# A minibinder on the strand edge of an Aeromonas peptidase domain

The surface we are looking at is the edge of a β-strand, with a greasy helical patch on one side and charged loops nearby. It belongs to our target, a peptidase S24/S26A/S26B/S26C domain-containing protein from Aeromonas, and an 89-residue minibinder covers it.

Here is the target: MNQPKGRYLNDLAAALGVSVDWLLTGKEEGSMGVSEPPLPGYRNVEPAVIPQGGRVPILSYVQAGNWREICEQATGFDGNVEYVTASVDIGPRGFGLWLRGNSMTPQFNEGDLVIVDPDEQPRPGDFVVAKNGSEEATFKKYRPRGIDENGQEVFELVPLNDDYPPMHSDRQHIEIIGVMVEHRIFRKR

And here is the starting binder: SDFELKEKEINGEKFRYFRVETPPDISSYIDEELNKRGFDFEIVGFNRPVDDENGKELKPYILISIPPEYSDEKAEEIKEVIREVLREH

The two are predicted to dock like this:
């Protein structure tokens, strides 16, 4: 009986290295990352590039923007070794992103965490991480606009903050990197 | 939607929370109202939850956790704030 006060689900899950869902369901078995990684003997390929044991790396915006290439190569990425355990079933290339900036206010605020699954297909109104010609990823609402004359999907990336302009897939190349599957809002002490 | 305060004890630690079936983009409005009233809490939203047993997609939902030391009366106040936000949106 060590800390009955001040504990919240997100804080406890982080302290124990488990998902919020695991904490509530009481699952005690499997590769929670409490002991050994599920892929022992994985040599010389940085484990942080490919998630193991339900844990996902938290990336910078630059890393997120290059995540496909990073995952396809055996080279490691910069030393952000912070991990979070996804509370939902997530593909092997899942990642977390600490939100910054104001383009998605008021619904998504600086300091929130989102967990993103590159293996999910975006649906109308999803929130996505995407990249254009910039080196950094962006986090926006996905708004499909149909198919053009050449059979190419047309969509917009829409900031929820009206002070910021949308991006249009027919005016620049936009790569959708993944779909947000989890959003965490932390206490504001 | 209808929801109730849930409790769970794990390793002698008590957790109190609400599970609300709603798209998670409402979370920021709940966050704003609870902060304005001085409550401590956390929120986790799930856009595409799946049932671990069968992989079936579930409806989106959020979890709002509150300090376990809050009284039942304080938890009920929080519940009513959540209801007000849900009603407005």
């Amino acid at each position: 009986m060590n800390q009955p006060k001040g504990r919240y689900l997100n804080d406890l899950a982080a302290a124990l290295g488990v998902s919020v869902d695991w904490l509530l369901t009481g699952k005690e078995e499997g590769s929670m990352g409490v002991s050994e990684p599920p892929l022992p003997g994985y040599r010389n390929v940085e484990p942080a590039v490919i998630p193991q044991g339900g844990r996902v790396p938290i990336l910078s915006y630059v890393q997120a923007g290059n995540w496909r290439e990073i995952c396809e190569q055996a080279t490691g990425f910069d030393g952000n070794v912070e991990y979070v355990t996804a509370s939902v079933d997530i593909g092997p290339r899942g990642f977390g992103l600490w939100l910054r900036g104001n383009s998605m206010t008021p619904q998504f605020n600086e300091g929130d965490l989102v967990i993103v699954d590159p293996d999910e297909q975006p649906r109308p109104g999803d929130f996505v991480v995407a990249k254009n010609g910039s080196e950094e990823a962006t986090f926006k609402k996905y708004r499909p606009r149909g198919i053009d004359e050449n059979g190419q999907e047309v969509f917009e990336l829409v900031p929820l903050n009206d002070d910021y302009p949308p991006m249009h897939s027919d005016r620049q190349h936009i790569e959708i990197i993944g779909v947000m599957v989890e959003h965490r809002i932390f206490r504001k002490r | 939607s209808d929801f109730e305060l849930k409790e769970k004890e794990i390793n002698g630690e008590k957790f109190r929370y609400f599970r609300v079936e709603t798209p998670p983009d409402i979370s920021s409005y709940i966050d704003e109202e609870l902060n304005k009233r001085g409550f401590d809490f956390e929120i986790v939203g799930f856009n595409r939850p799946v049932d671990d047993e069968n992989g079936k997609e579930l409806k989106p939902y959020i979890l709002i956790s509150i300090p376990p030391e809050y009284s039942d009366e304080k938890a009920e106040e929080i519940k009513e704030v959540i209801r007000e936000v849900l009603r407005e949106h």

Every structure, and the effect of every edit, is computed rather than measured.

The binder's third strand pairs with target Val181, His183 and Ile185, while its first two strands lean on target leucines. Each round edits the best binder so far, which we call the template.

## Round 1

For Lys8→Val + Phe41→Tyr + Arg48→Leu, predicted binding deteriorates relative to the template. In the template, binder Lys8 rests on target Leu24, and binder Phe41 grazes target Arg187. Arg48, in a binder loop, forms salt bridges with target Glu120 and Asp126. Leucine cannot make those, but the variant has no reliable placement, so blaming it is only an inference.

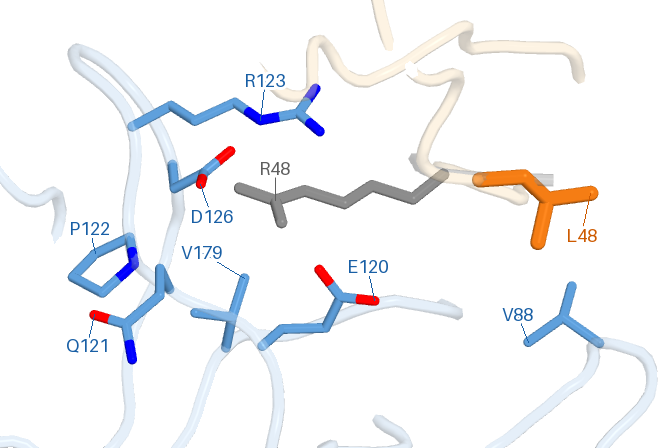
Arg48→Leu, overlaid on the template's pose near target Glu120 and Asp126, with the old side chain gray, the new one orange and target residues blue. Throughout, dashed lines are the polar contacts of just the one model drawn; the text follows the consensus of the predictions, so the two can differ.

## Round 2

Following Asp31→Phe + Val44→His, we expect the target to be bound worse than by the template. Asp31, on the binder's first helix, pairs with target Lys188, and third-strand Val44 lies against target Glu182 and Arg184. Lost charge or added bulk could be responsible, but the new pose is too uncertain to tell.

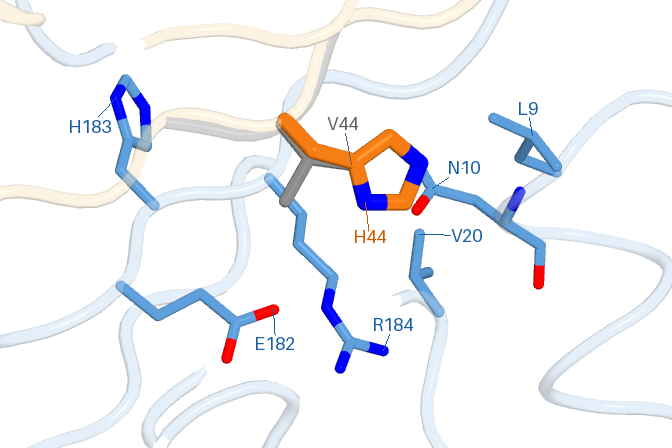
Val44→His, overlaid on the template's pose near target Glu182 and Arg184.

## Round 3

The Val44→Met + Arg48→Lys variant is predicted to bind worse, with no dependable pose. Lysine keeps the positive charge facing the target's acids but lacks arginine's broad hydrogen-bonding head. Charge alone may be insufficient, though the longer methionine could equally be the cause.

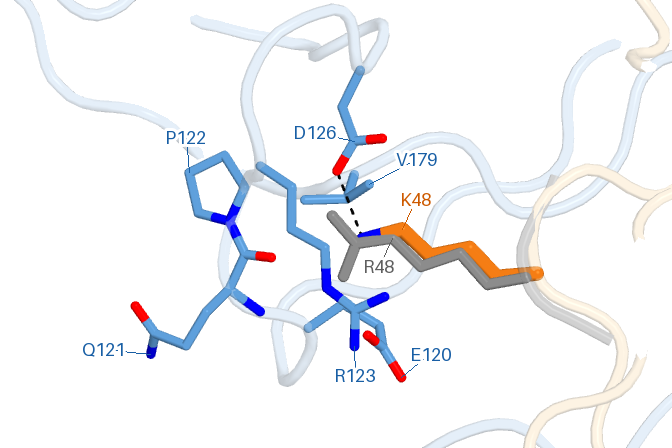
Arg48→Lys, with target Glu120, Arg123 and Asp126.

## Round 4

With Glu13→Val + Tyr29→Asn, modelled binding falls below the template's. Glu13, on the binder's second strand, only brushes target Arg7, as the binder's helical Tyr29 does target Gln107. Such faint contacts don't explain the loss, and the variant cannot be placed with confidence.

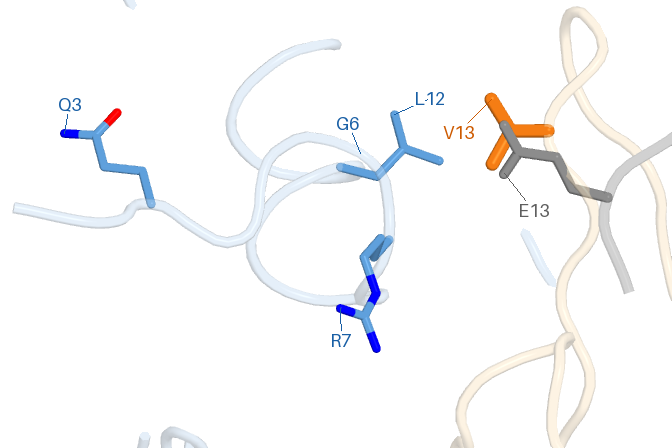
Glu13→Val, with target Arg7 and Leu12.

## Round 5

After Tyr29→Ile + Arg48→Leu, the target is predicted to be bound far worse. The pose is again unresolved. Binder Tyr29 has little contact to lose, so suspicion falls on Arg48, with its salt bridges and its hydrogen bond to the backbone of target Gln121.

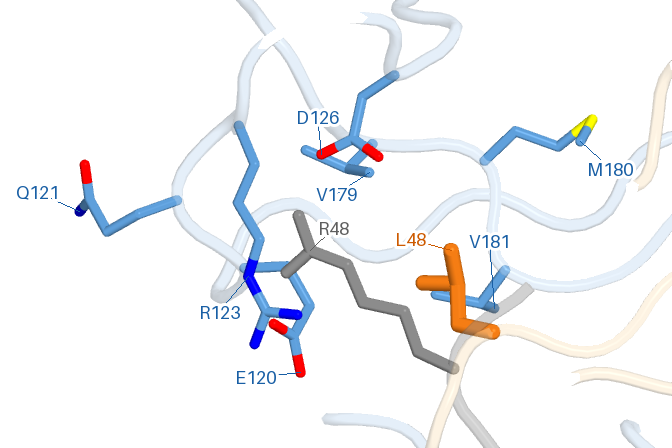
Arg48→Leu, overlaid on the template's pose near target Glu120, Gln121 and Asp126.

## Round 6

The Ser28→Thr + Asn35→Ser + Arg48→Pro variant is computed to bind worse. On the binder's helix, Ser28 sits against target Gln107 and Asn35 just reaches target Lys188. Proline removes the arginine's charge and constrains the loop, but without a trustworthy pose we cannot separate these effects.

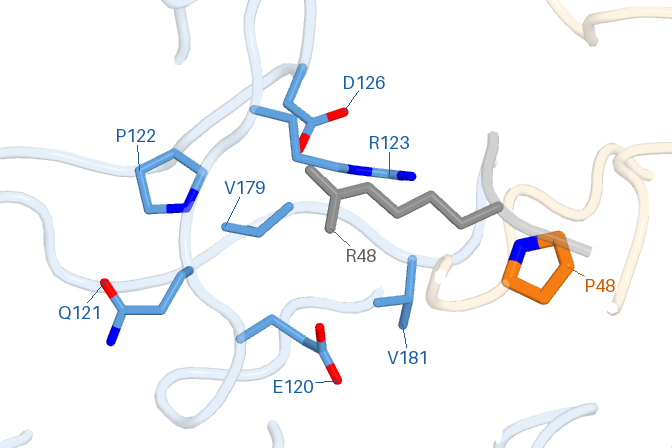
Arg48→Pro, with target Glu120, Arg123 and Asp126.

## Round 7

For Lys8→Val + Arg48→Leu, predicted binding deteriorates sharply, and no clear pose emerges. The side chains that meet target Leu24 and the acidic pair are both replaced. Notice that this is round 1 without Phe41→Tyr, which hints that the tyrosine softens the loss there.

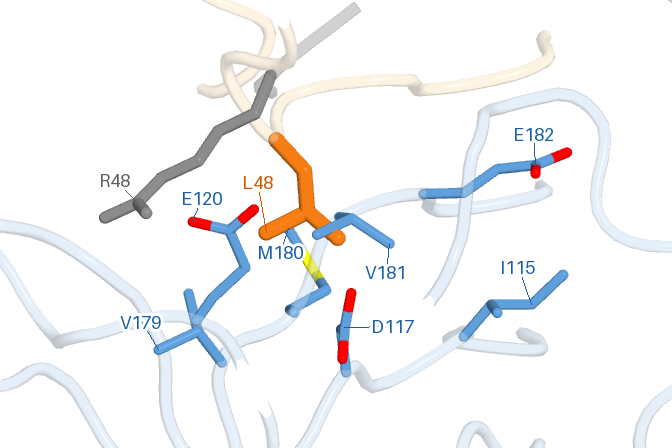
Arg48→Leu, overlaid on the template's pose near target Glu120, Val179 and Val181.

## Round 8

Following Phe41→Tyr + Gly45→Ala + Glu53→Lys, we expect the target to be bound far better than by the template. The pose shifts, and binder Tyr41 now lies against target Arg187 and makes a backbone-to-backbone hydrogen bond with it, extending the strand pairing. Binder Asp31 switches its salt bridge from target Lys188 to Arg187, and binder Asn35 gains hydrogen bonds to target Arg189.

Binder Ala45 keeps the backbone bond to target His183 and, being less flexible than glycine, may steady the strand. Lys53, in a binder loop, has no lasting contact. No edit earns the credit alone, and all three go into the new template.

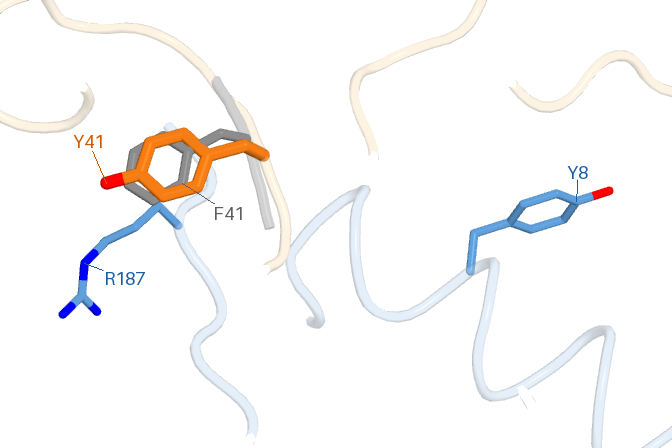
Phe41→Tyr, with target Tyr8 and Arg187.

## Round 9

The Glu13→Gln + Tyr41→Leu variant is predicted to bind about as well as the template. Binder Leu41 loses the backbone bond to target Arg187, and binder Asn35 lets go of target Arg189. Meanwhile, binder Gln13 and Tyr29 gain hydrogen bonds to target Tyr8 and Gln107, respectively, which may compensate. The template stays.

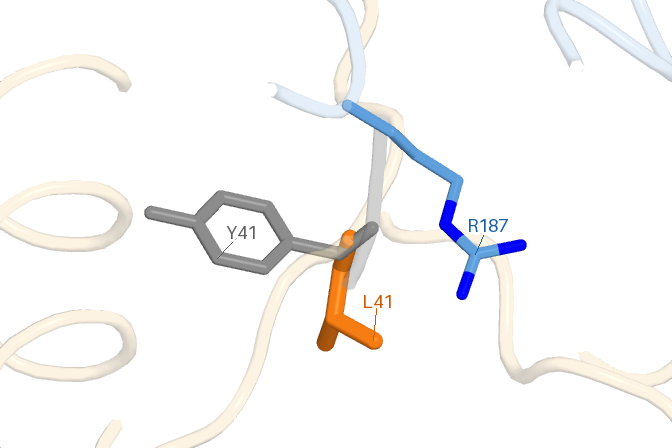
Tyr41→Leu, with target Arg187.

## Round 10

With Glu13→Phe + Arg48→Leu, modelled binding drops far below the template's. Binder Phe13 finds a new contact on target Pro4, but binder Leu48 merely skims target Val88 and Arg123. The bridges to target Glu120 and Asp126 vanish, as does one from binder Glu57 to target Arg123. The added hydrophobic contact apparently cannot replace them.

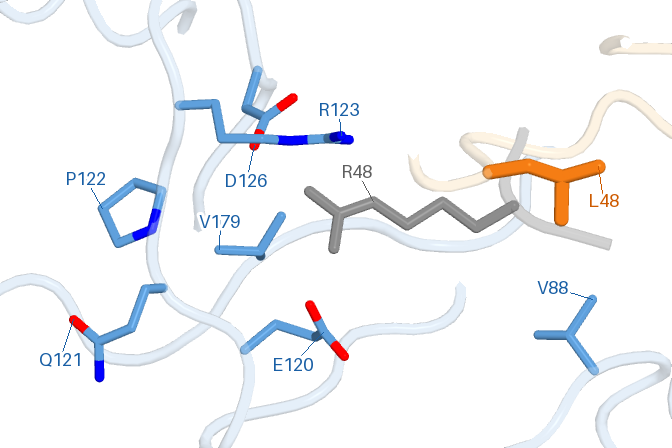
Arg48→Leu, with target Val88, Glu120, Arg123 and Asp126.

## Round 11

After Ala45→Gly + Arg48→Leu, the target is predicted to be bound far worse. Binder Gly45 still pairs with target His183, and binder Leu48 makes a backbone hydrogen bond to target Arg123. The missing salt bridges are the likelier cause, although binder Asn35 and Asp40 also lose hydrogen bonds to target Arg189.

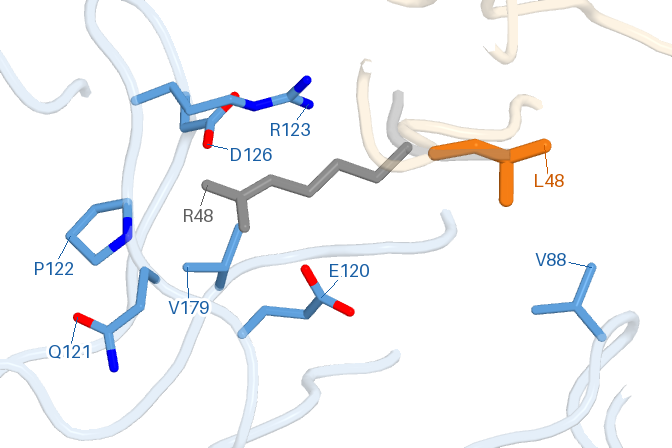
Arg48→Leu, with target Glu120, Arg123 and Asp126.

## Round 12

The Val44→Ile + Phe46→Pro variant is computed to bind better. On the binder's third strand, the larger Ile44 reaches target Glu182 as well as Arg184, and Pro46 settles on target Val88, whereas phenylalanine lies on Glu182. Binder Asn47 and Arg48 gain packing against target Met180 and Val181, respectively.

This closer fit seems to outweigh a lost hydrogen bond to target Gln121 and a lost salt bridge to target Arg123. Both edits join the template.

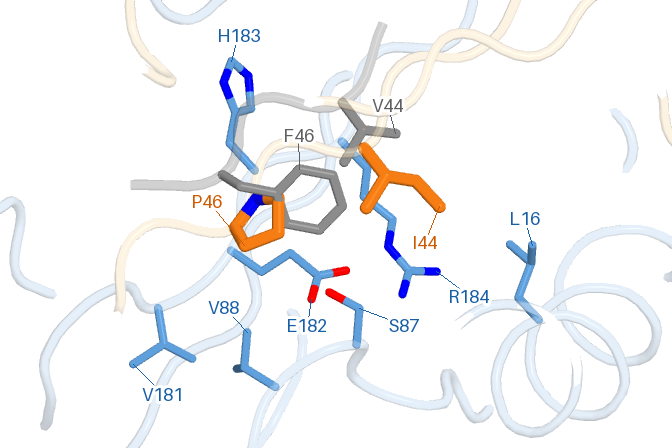
Val44→Ile + Phe46→Pro, with target Val88, Glu182 and Arg184.

## Round 13

For Lys8→Val + Arg48→Leu + Lys53→Glu, predicted binding deteriorates greatly. The binder's two lysines give up only glancing contacts with target Trp22, Leu23 and Thr25. Replacing Arg48 removes both its salt bridges and its packing on target Val181, probably the heavier cost.

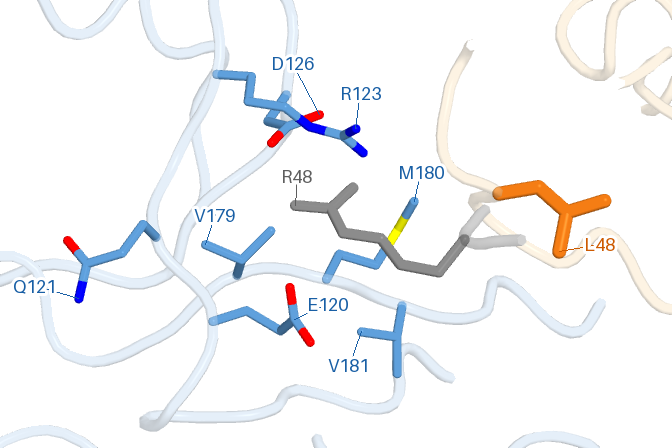
Arg48→Leu, with target Glu120, Asp126 and Val181.

## Round 14

Following Ile44→Ser + Lys53→Asn, we expect the target to be bound about as well as by the template. Binder Ser44 trades packing for hydrogen bonds to target Ser87 and Glu182, while binder Asn53 stays at the fringe. This partly polar spot seems to accept either chemistry. The template is unchanged.

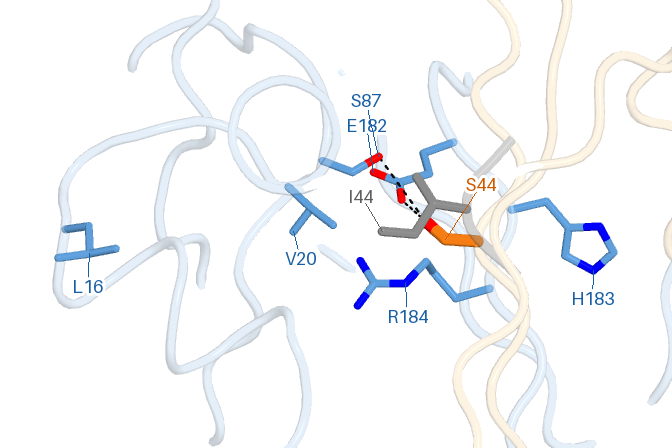
Ile44→Ser, with target Ser87, Glu182 and Arg184.

## Round 15

The Glu7→Arg + Ala45→Arg + Lys53→Gly variant is predicted to bind far worse, in a different pose. Neither Arg7, on the binder's first strand, nor Gly53 holds a steady contact, and binder Arg45 keeps the backbone bond to target His183. Arginine may be too bulky there, but these contacts don't establish the cause.

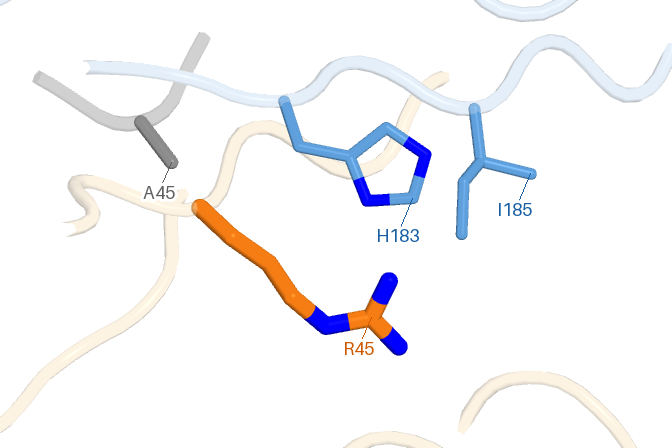
Ala45→Arg, with target His183 and Ile185.

## What this target wants

The best design is the round 12 variant, predicted to bind far better than the start, with a confidently modelled interface: SDFELKEKEINGEKFRYFRVETPPDISSYIDEELNKRGFDYEIIAPNRPVDDKNGKELKPYILISIPPEYSDEKAEEIKEVIREVLREH

It carries Phe41→Tyr + Val44→Ile + Gly45→Ala + Phe46→Pro + Glu53→Lys.

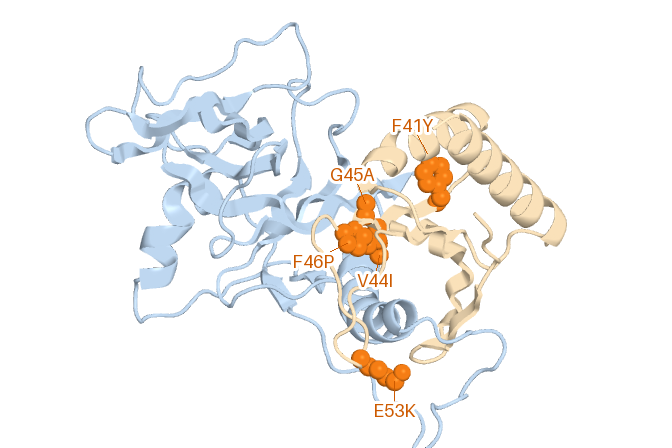
The whole final complex, with the target pale blue, the binder pale orange and side chains that differ from the start as orange spheres.

The predictions favor a long paired strand, with the backbones of binder positions 41, 43, 45 and 47 bonded to target Arg187, Ile185, His183 and Val181. Along it, they favor tyrosine at 41, though leucine is tolerated alongside Gln13. They also favor isoleucine or a hydrogen-bonding serine at 44, a small residue at 45, and proline at 46 against target Val88.

At one end of this strand, binder Asp31 and Asn35 engage target Arg187 and Arg189. At the other, the predictions favor binder Arg48 facing target Glu120 and Asp126. Off to the side, binder Phe15 covers target Tyr8 and Leu12.

Because the edits always come in groups, the warnings are inferences. Be wary of bulk at binder position 45 and of losing the acid at 31. Above all, avoid replacing Arg48: every variant without it, even the one with lysine, is predicted to bind worse.